Designing a minibinder against a Flavobacterium DUF6881 domain-containing protein

Target sequence: MKYYKINWTHEFIEEPFLVFIEINENGFEEKKIEFYKDSVIKIASNDFERETFLNPDKFYIEDYNYQSYKERISAVEISKIYFNMEWEKAIHMQCTNMPL

Starting binder sequence: NPPPIPFIPLIWINGRIIKAKERIEELEESGASSESAEEYLKELKEMLVEYEKNLKKYEEFYKEVLKHQ

Predicted complex (target, then binder):
């Protein structure tokens, strides 16, 4: 498993500006935390996809380091411990009245 | 010249569209028999409409970005 923190400066109100992901050995997303403007947080895992989804495509780190005059995106590898701390916080925020 | 870097918002929104369509199909095939499942199905369809709208917006945005490369 590998873990990444993605920072994205952009103009889209409906897209996250901060994302944490867990990537398996085959390069696919297993868990994801998305931080949106107005303090909205969305999560996804293999067993839970309600407000957002795991991407069906492989993750390529080289796709995540660019900028233009309108946006900047960067991805850095992070520790399992750091990801798990963020995941537990996000789960606690989601753990009421959200039946599928 | 290196290949162009794919635009991440296009990757993310297309992935969401694919997954939303799959989940809608699963719920409709299973017969969405509870009030909460019916509500979720409606939410998914509304999300899909918004995703497709945003895809077009992102495509127009990145046409403009490409003019400055």
């Amino acid at each position: 498993m590998k873990y990444y923190k993605i920072n994205w400066t952009h103009e889209f109100i409906e897209e996250p500006f901060l994302v944490f992901i867990e990537i398996n050995e085959n390069g696919f997303e297993e868990k994801k935390i998305e931080f949106y403007k107005d303090s909205v947080i969305k999560i996804a895992s293999n067993d839970f996809e309600r407000e957002t989804f795991l991407n069906p495509d492989k993750f390529y780190i080289e796709d995540y380091n660019y900028q233009s005059y309108k946006e900047r995106i960067s991805a850095v590898e992070i520790s399992k411990i750091y990801f798990n701390m963020e995941w537990e916080k996000a789960i606690h925020m989601q753990c009421t009245n959200m039946p599928l | 010249n290196p290949p162009p870097i794919p635009f991440i918002p296009l990757i993310w929104i297309n992935g969401r569209i694919i997954k939303a369509k799959e989940r809608i199909e699963e719920l409709e095939e299973s017969g969405a028999s509870s009030e909460s499942a019916e509500e979720y199905l409606k939410e998914l369809k509304e999300m899909l409409v918004e995703y497709e709208k945003n895809l077009k917006k992102y495509e127009e945005f990145y046409k403009e970005v490409l003019k400055h490369q």

All structures and binding outcomes described here are computed predictions, not measurements.

Does changing the binder's W to F at position 12, S to D at 33 and M to R at 47 loosen its hold on the target?

Result: No, the predicted hold is about the same. In the first helix, binder F12 still rests against target W8, P16 and Y64, but lacks tryptophan's contact with V19 and hydrogen bond to Y64. In the second helix, R47 trades target F53 for hydrogen bonds to the backbone of R50 and E51, while loop position 33 stays off the interface. The parent sequence, meaning the best design so far, is replaced only when a design improves on it, so these changes are dropped.

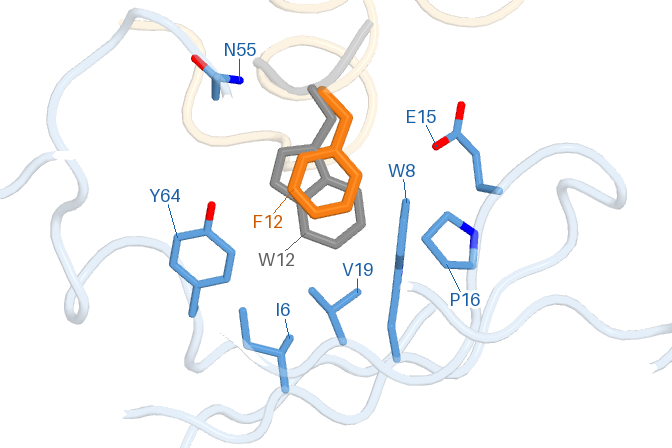
W to F at position 12 near target W8, P16 and Y64, with the old side chain gray, the new one orange and target residues blue. These views use one predicted model apiece and draw its polar contacts as dashes; a bond that most other predictions lack is treated as absent in the text.

Does binding rise after K to Q at position 19 and A to E at 20?

Result: No, predicted binding falls sharply, and the binder cannot be placed reliably. In the parent's first helix, K19 forms a salt bridge with target E49, lies across F53 and P56, and hydrogen-bonds to the L54 backbone, while A20 touches F53. Removing a positive charge and putting a negative one beside an aromatic ring could both hurt.

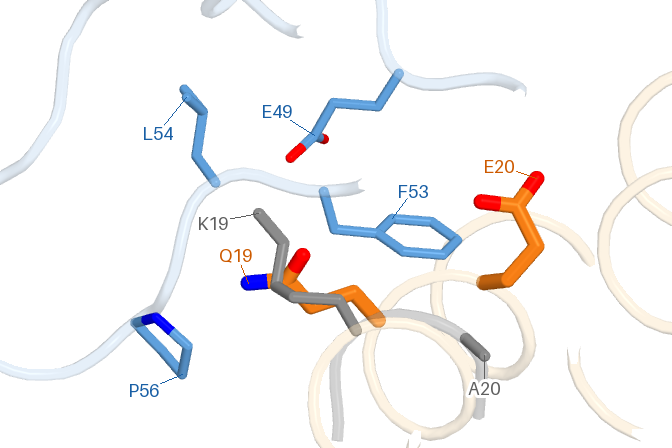
K to Q at 19 and A to E at 20, overlaid on the parent's pose near target E49, F53, L54 and P56.

Is binding preserved with S to A at position 36 and L to E at 44?

Result: No, it is predicted to be reduced. Both lie in the second helix, but only position 44 meets the target. Leucine sits against target F53, whereas glutamate just grazes F53 and R50, suggesting that the ring prefers a nonpolar neighbor.

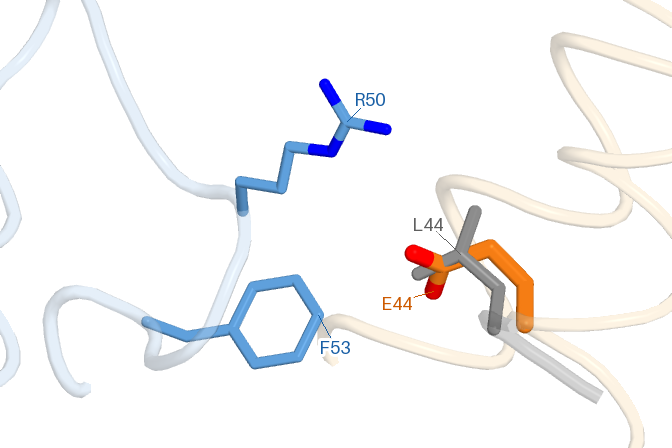
L to E at 44 near target R50 and F53.

What would you anticipate from W to S at position 12, R to L at 16 and K to Y at 57?

Result: A predicted decline. Serine is too small to fill tryptophan's place against target W8, P16, V19 and Y64. Binder L16 keeps target F53 but loses the salt bridge to E15, and Y57, in the second helix, exchanges a salt bridge to target E14 for contact with target F12. Any of these losses could contribute.

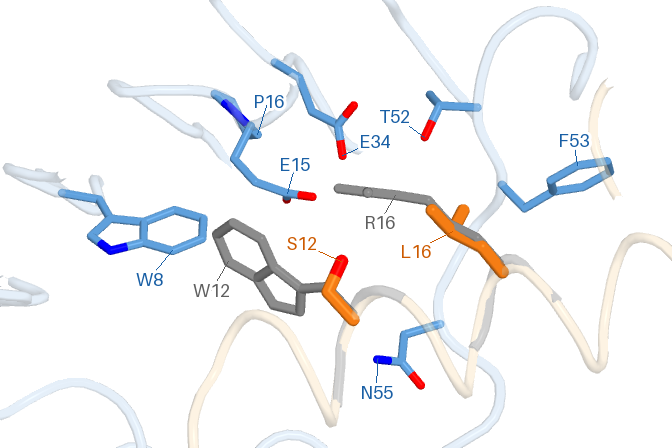
W to S at 12 and R to L at 16 near target W8, E15, P16 and F53.

Do S to L at position 36 and Y to F at 62 weaken the binder's hold?

Result: No, the modelled hold is essentially unaffected. Position 36 remains clear of the target. Late in the second helix, F62 loses tyrosine's hydrogen bond to target E71 and its contact with target F12. Binder F7 now touches E71, which may compensate.

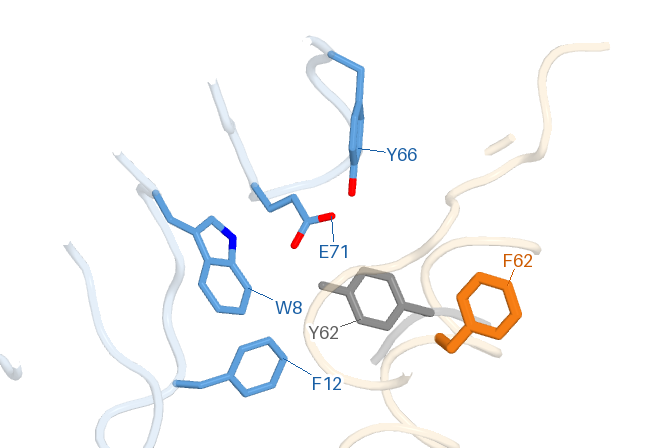
Y to F at 62 near target F12 and E71.

Does binding increase after Y to G at position 40 and M to Y at 47?

Result: No, predicted binding falls. Glycine, in the second helix, cannot replace tyrosine's hydrogen bond to the target E49 backbone or its contact with R50, and binder R23 also lets go of E49. The rigid Y47 only brushes target R50 and E51, where flexible methionine fitted against E51 and F53.

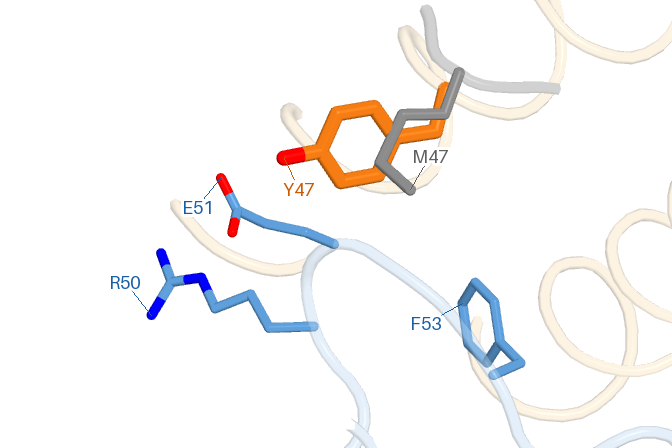
M to Y at 47 near target R50, E51 and F53.

Is binding preserved with I to P at position 5 and N to R at 54?

Result: Yes, it is essentially preserved in the prediction. In the opening loop, proline gives up isoleucine's contact with target Y66. In the second helix, R54 suits its acidic surroundings, adding a salt bridge to target E15 and a hydrogen bond to the E14 backbone. Gain and loss may cancel.

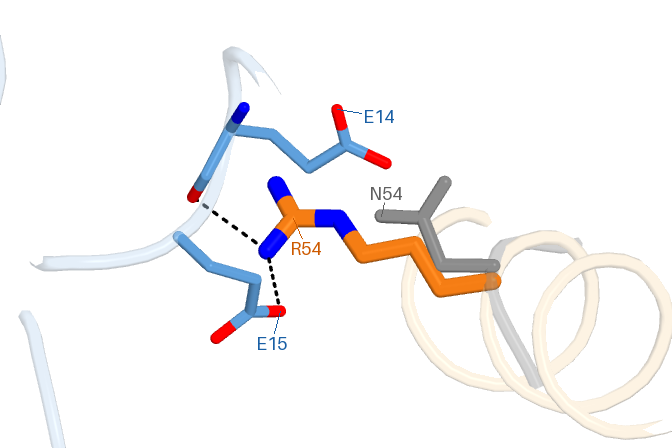
N to R at 54 near target E14 and E15.

What would you expect from K to I at position 57 and Y to L at 62?

Result: Essentially no predicted change. The binder loses its salt bridge to target E14, and L62 makes no lasting contact with target F12 or E71. These interactions appear dispensable here.

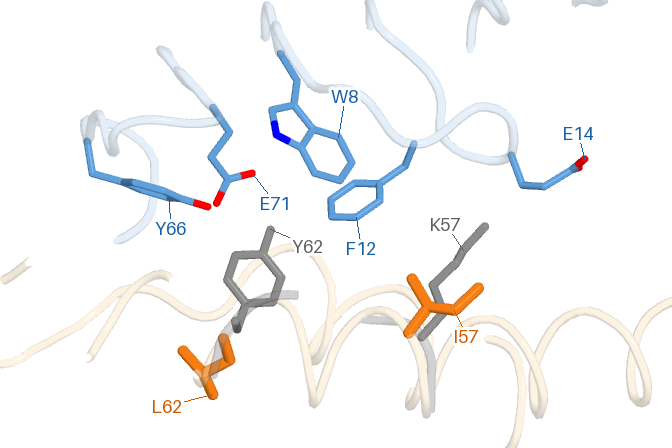
K to I at 57 and Y to L at 62 near target F12, E14 and E71.

Do W to Y at position 12 and K to E at 56 reduce the binder's hold?

Result: Yes, the predicted hold is reduced. Binder Y12 hydrogen-bonds to target Y64 but loses the close fit against W8, P16 and V19, and binder I11 loses its backbone hydrogen bond to target N55. A hydroxyl may suit this largely nonpolar site poorly. Position 56 is off the interface, though its charge reversal could matter against an acidic target.

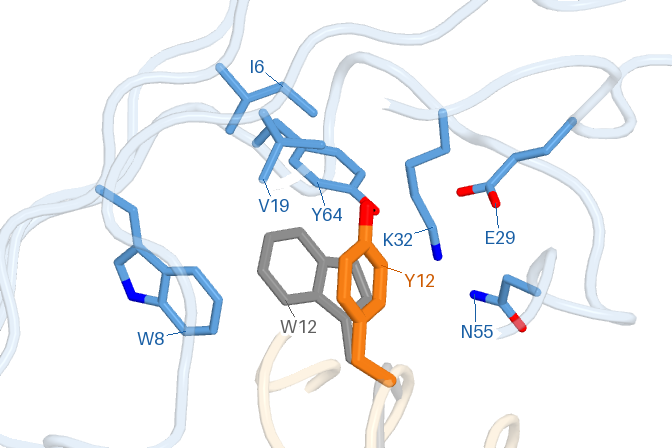
W to Y at 12 near target W8, V19, N55 and Y64.

Does binding rise after K to L at position 19 and Y to L at 40?

Result: No, predicted binding drops steeply. Binder L19 keeps the nonpolar contacts with target F53 and P56, but cannot bond to E49 or the L54 backbone. Binder L40 likewise loses the hydrogen bond to the E49 backbone. Nonpolar contact alone seems insufficient around this target loop.

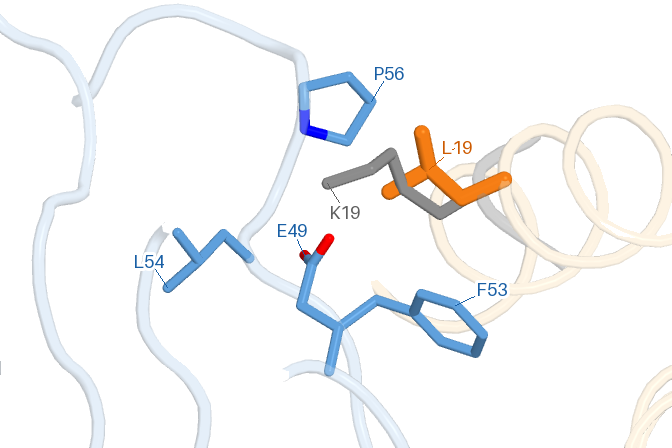
K to L at 19 near target E49, F53, L54 and P56.

Is binding preserved with I to G at position 5, W to F at 12 and Y to R at 40?

Result: Preserved and improved, according to the prediction, so this design becomes the parent sequence. Binder G5 loses target Y66, while binder F12 fits against target W8, P16, V19 and Y64. Binder R40 hydrogen-bonds to the backbone of both target E49 and R50, despite sharing R50's positive charge. That extra bond is a plausible source of the gain, but the three changes are not separated.

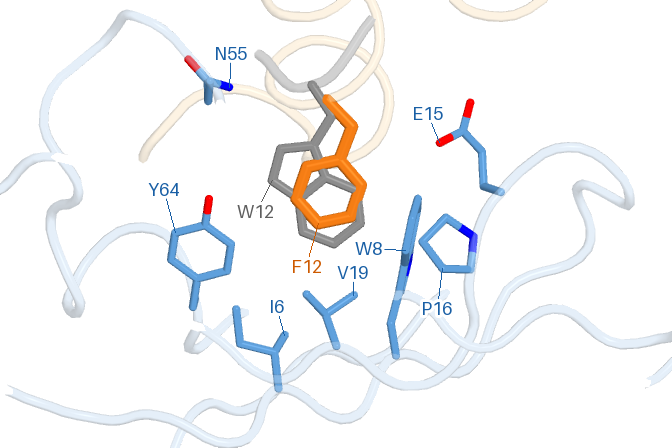
W to F at 12 near target W8, P16, V19 and Y64.

What would you anticipate from I to L at position 11, R to V at 16 and Y to F at 51?

Result: A large predicted decline. In the first helix, L11 loses the backbone hydrogen bond to target N55, and V16 loses the salt bridge to target E15. Binder V16 and second-helix F51 both still touch target F53, which points toward the lost polar bonds as a possible cause.

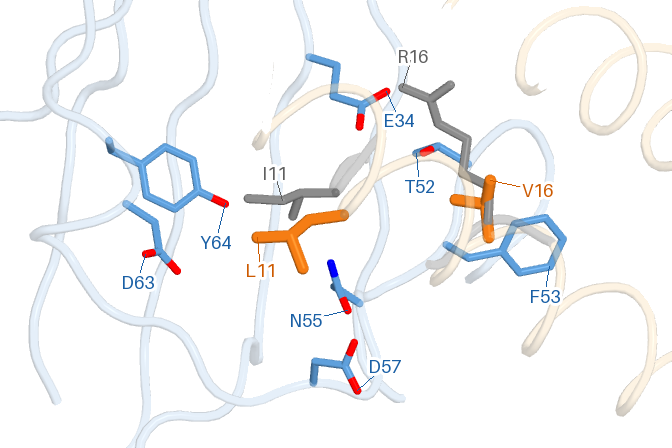
I to L at 11 and R to V at 16 near target F53, N55 and D63.

Do P to N at position 2 and F to A at 7 loosen the binder's hold?

Result: No, the computed hold is about the same. Neither position in the opening loop touches the target consistently before or after, so there is probably little to lose.

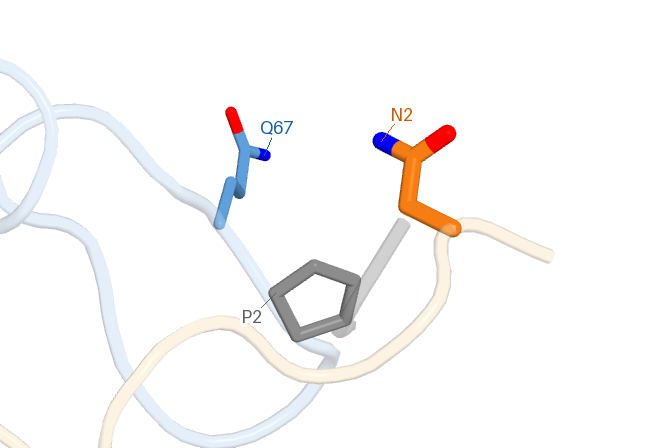
P to N at 2 near target Q67, with the old binder overlaid on the new pose.

Does binding increase after P to G at position 9 and E to P at 64?

Result: No, predicted binding stays flat. Early in the first helix, glycine only skims target W8 and F12, which proline rested against. Proline at 64 may disturb the end of the second helix, where V65 and H68 lose target K70 and Y69. New contacts between binder I8 and target E71 may offset this.

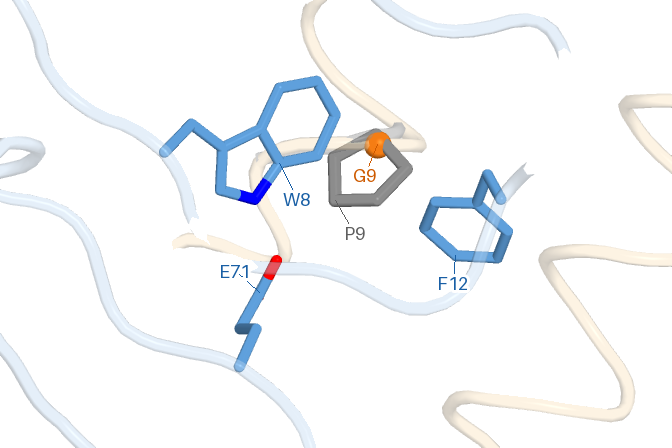
P to G at 9 near target W8, F12 and E71.

Is binding preserved with R to F at position 16 and Y to K at 62?

Result: No, it is predicted to be reduced. Binder F16 touches target F53 but cannot pair with E15, and K62 leaves target E71 despite their opposite charges. Losing that E71 contact was tolerated earlier, so position 16 is the likelier cause.

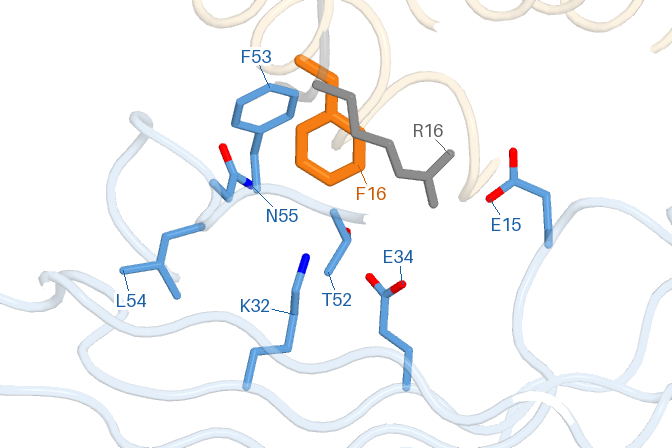
R to F at 16 near target E15, F53 and N55.

What would you expect from P to R at position 9 and F to Y at 61?

Result: Essentially no predicted change. Binder R9 keeps target W8 and F12 and adds a salt bridge to E71. In the second helix, Y61 also hydrogen-bonds to E71, but binder Y62 stops doing so. Adding partners for this glutamate seems to bring little.

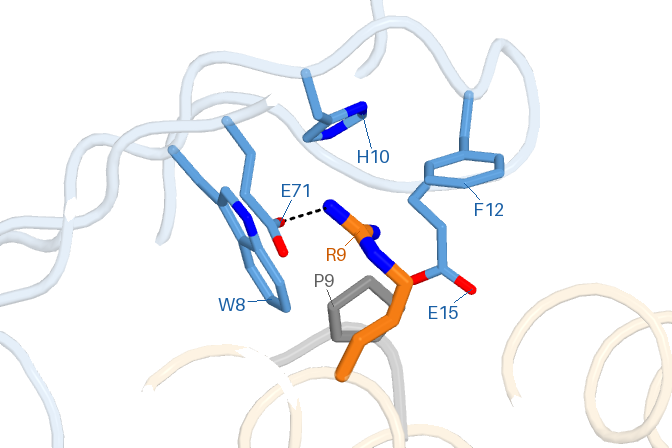
P to R at 9 near target W8, F12 and E71.

Do K to D at position 19 and Y to Q at 51 weaken the binder's hold?

Result: Yes, the predicted hold is far weaker. Aspartate puts a negative charge beside target E49, likely turning attraction into repulsion. Binder Q51 and A20 also lose contact with target F53.

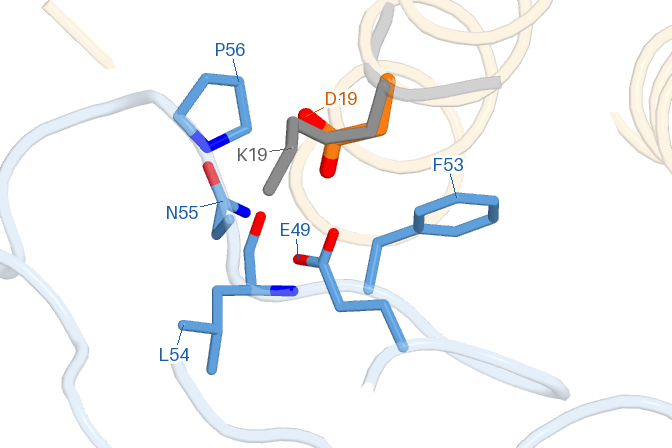
K to D at 19 near target E49, F53 and P56.

Does binding rise after I to K at position 11 and R to K at 23?

Result: Yes, predicted binding rises, and both changes enter the parent sequence. Binder K11 keeps the backbone hydrogen bond to target N55, and its long side chain reaches the target K58 backbone to make another. Further along the first helix, K23 retains the salt bridge to target E49 and now lies against E49 and F53. Either change could contribute.

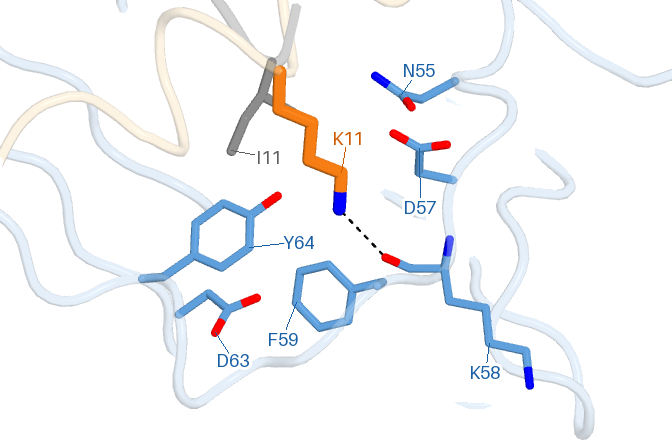
I to K at 11 near target N55, K58 and D63.

Is binding preserved with G to I at position 5 and P to A at 9?

Result: Preserved and improved in the prediction, and both changes are kept. Isoleucine restores the contact with target Y66 that glycine hardly made. Binder A9 sits against target W8 and F12, where proline met W8 and I73, and binder I8 gains contact with W8. Alanine may help this part of the helix settle, though the two changes are not separated.

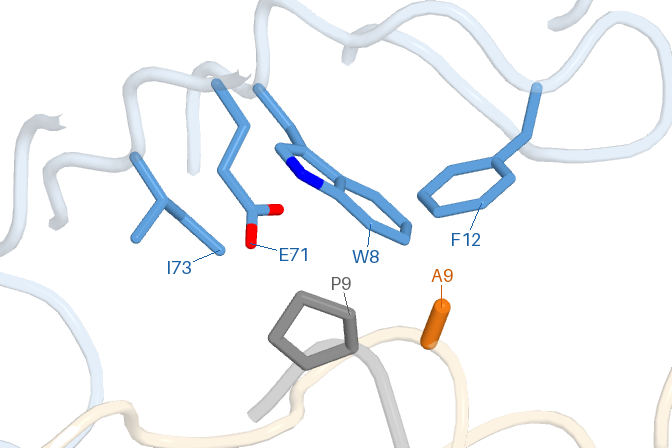
P to A at 9 near target W8, F12 and I73.

That design is the best overall, and is predicted to bind far better than the start, with a confidently modelled interface. It carries P to A at 9, I to K at 11, W to F at 12, R to K at 23 and Y to R at 40, with position 5 back at isoleucine.

Final binder sequence: NPPPIPFIALKFINGRIIKAKEKIEELEESGASSESAEERLKELKEMLVEYEKNLKKYEEFYKEVLKHQ

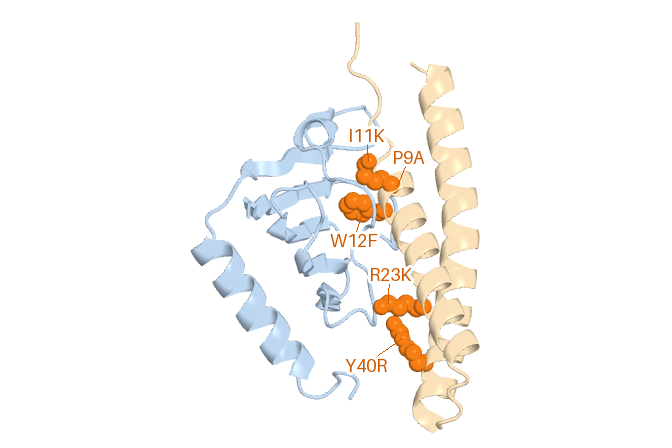
The final complex, with the target pale blue, the binder pale orange and side chains that differ from the start as orange spheres.

The predictions favor positive side chains and hydrogen-bond donors along the target loop from E49 to P56. Binder K19 looks most important, since every design replacing it fares far worse, although always alongside another change. Binder K23 also pairs with target E49, R40 and K11 bond to the target's backbone, and R16 pairs with target E15.

They also favor two nonpolar patches. Binder A20, L44, M47 and Y51 surround target F53. Binder I8, A9 and F12 cover the area around target W8 and Y64, with phenylalanine or tryptophan suiting position 12. Binder positions 2, 7, 57 and 62 appear more forgiving.

The predictions argue against acidic side chains near target E49 or F53, serine or tyrosine at binder position 12, uncharged replacements at 16 or 19, and side chains at 40 that cannot hydrogen-bond to the target's backbone.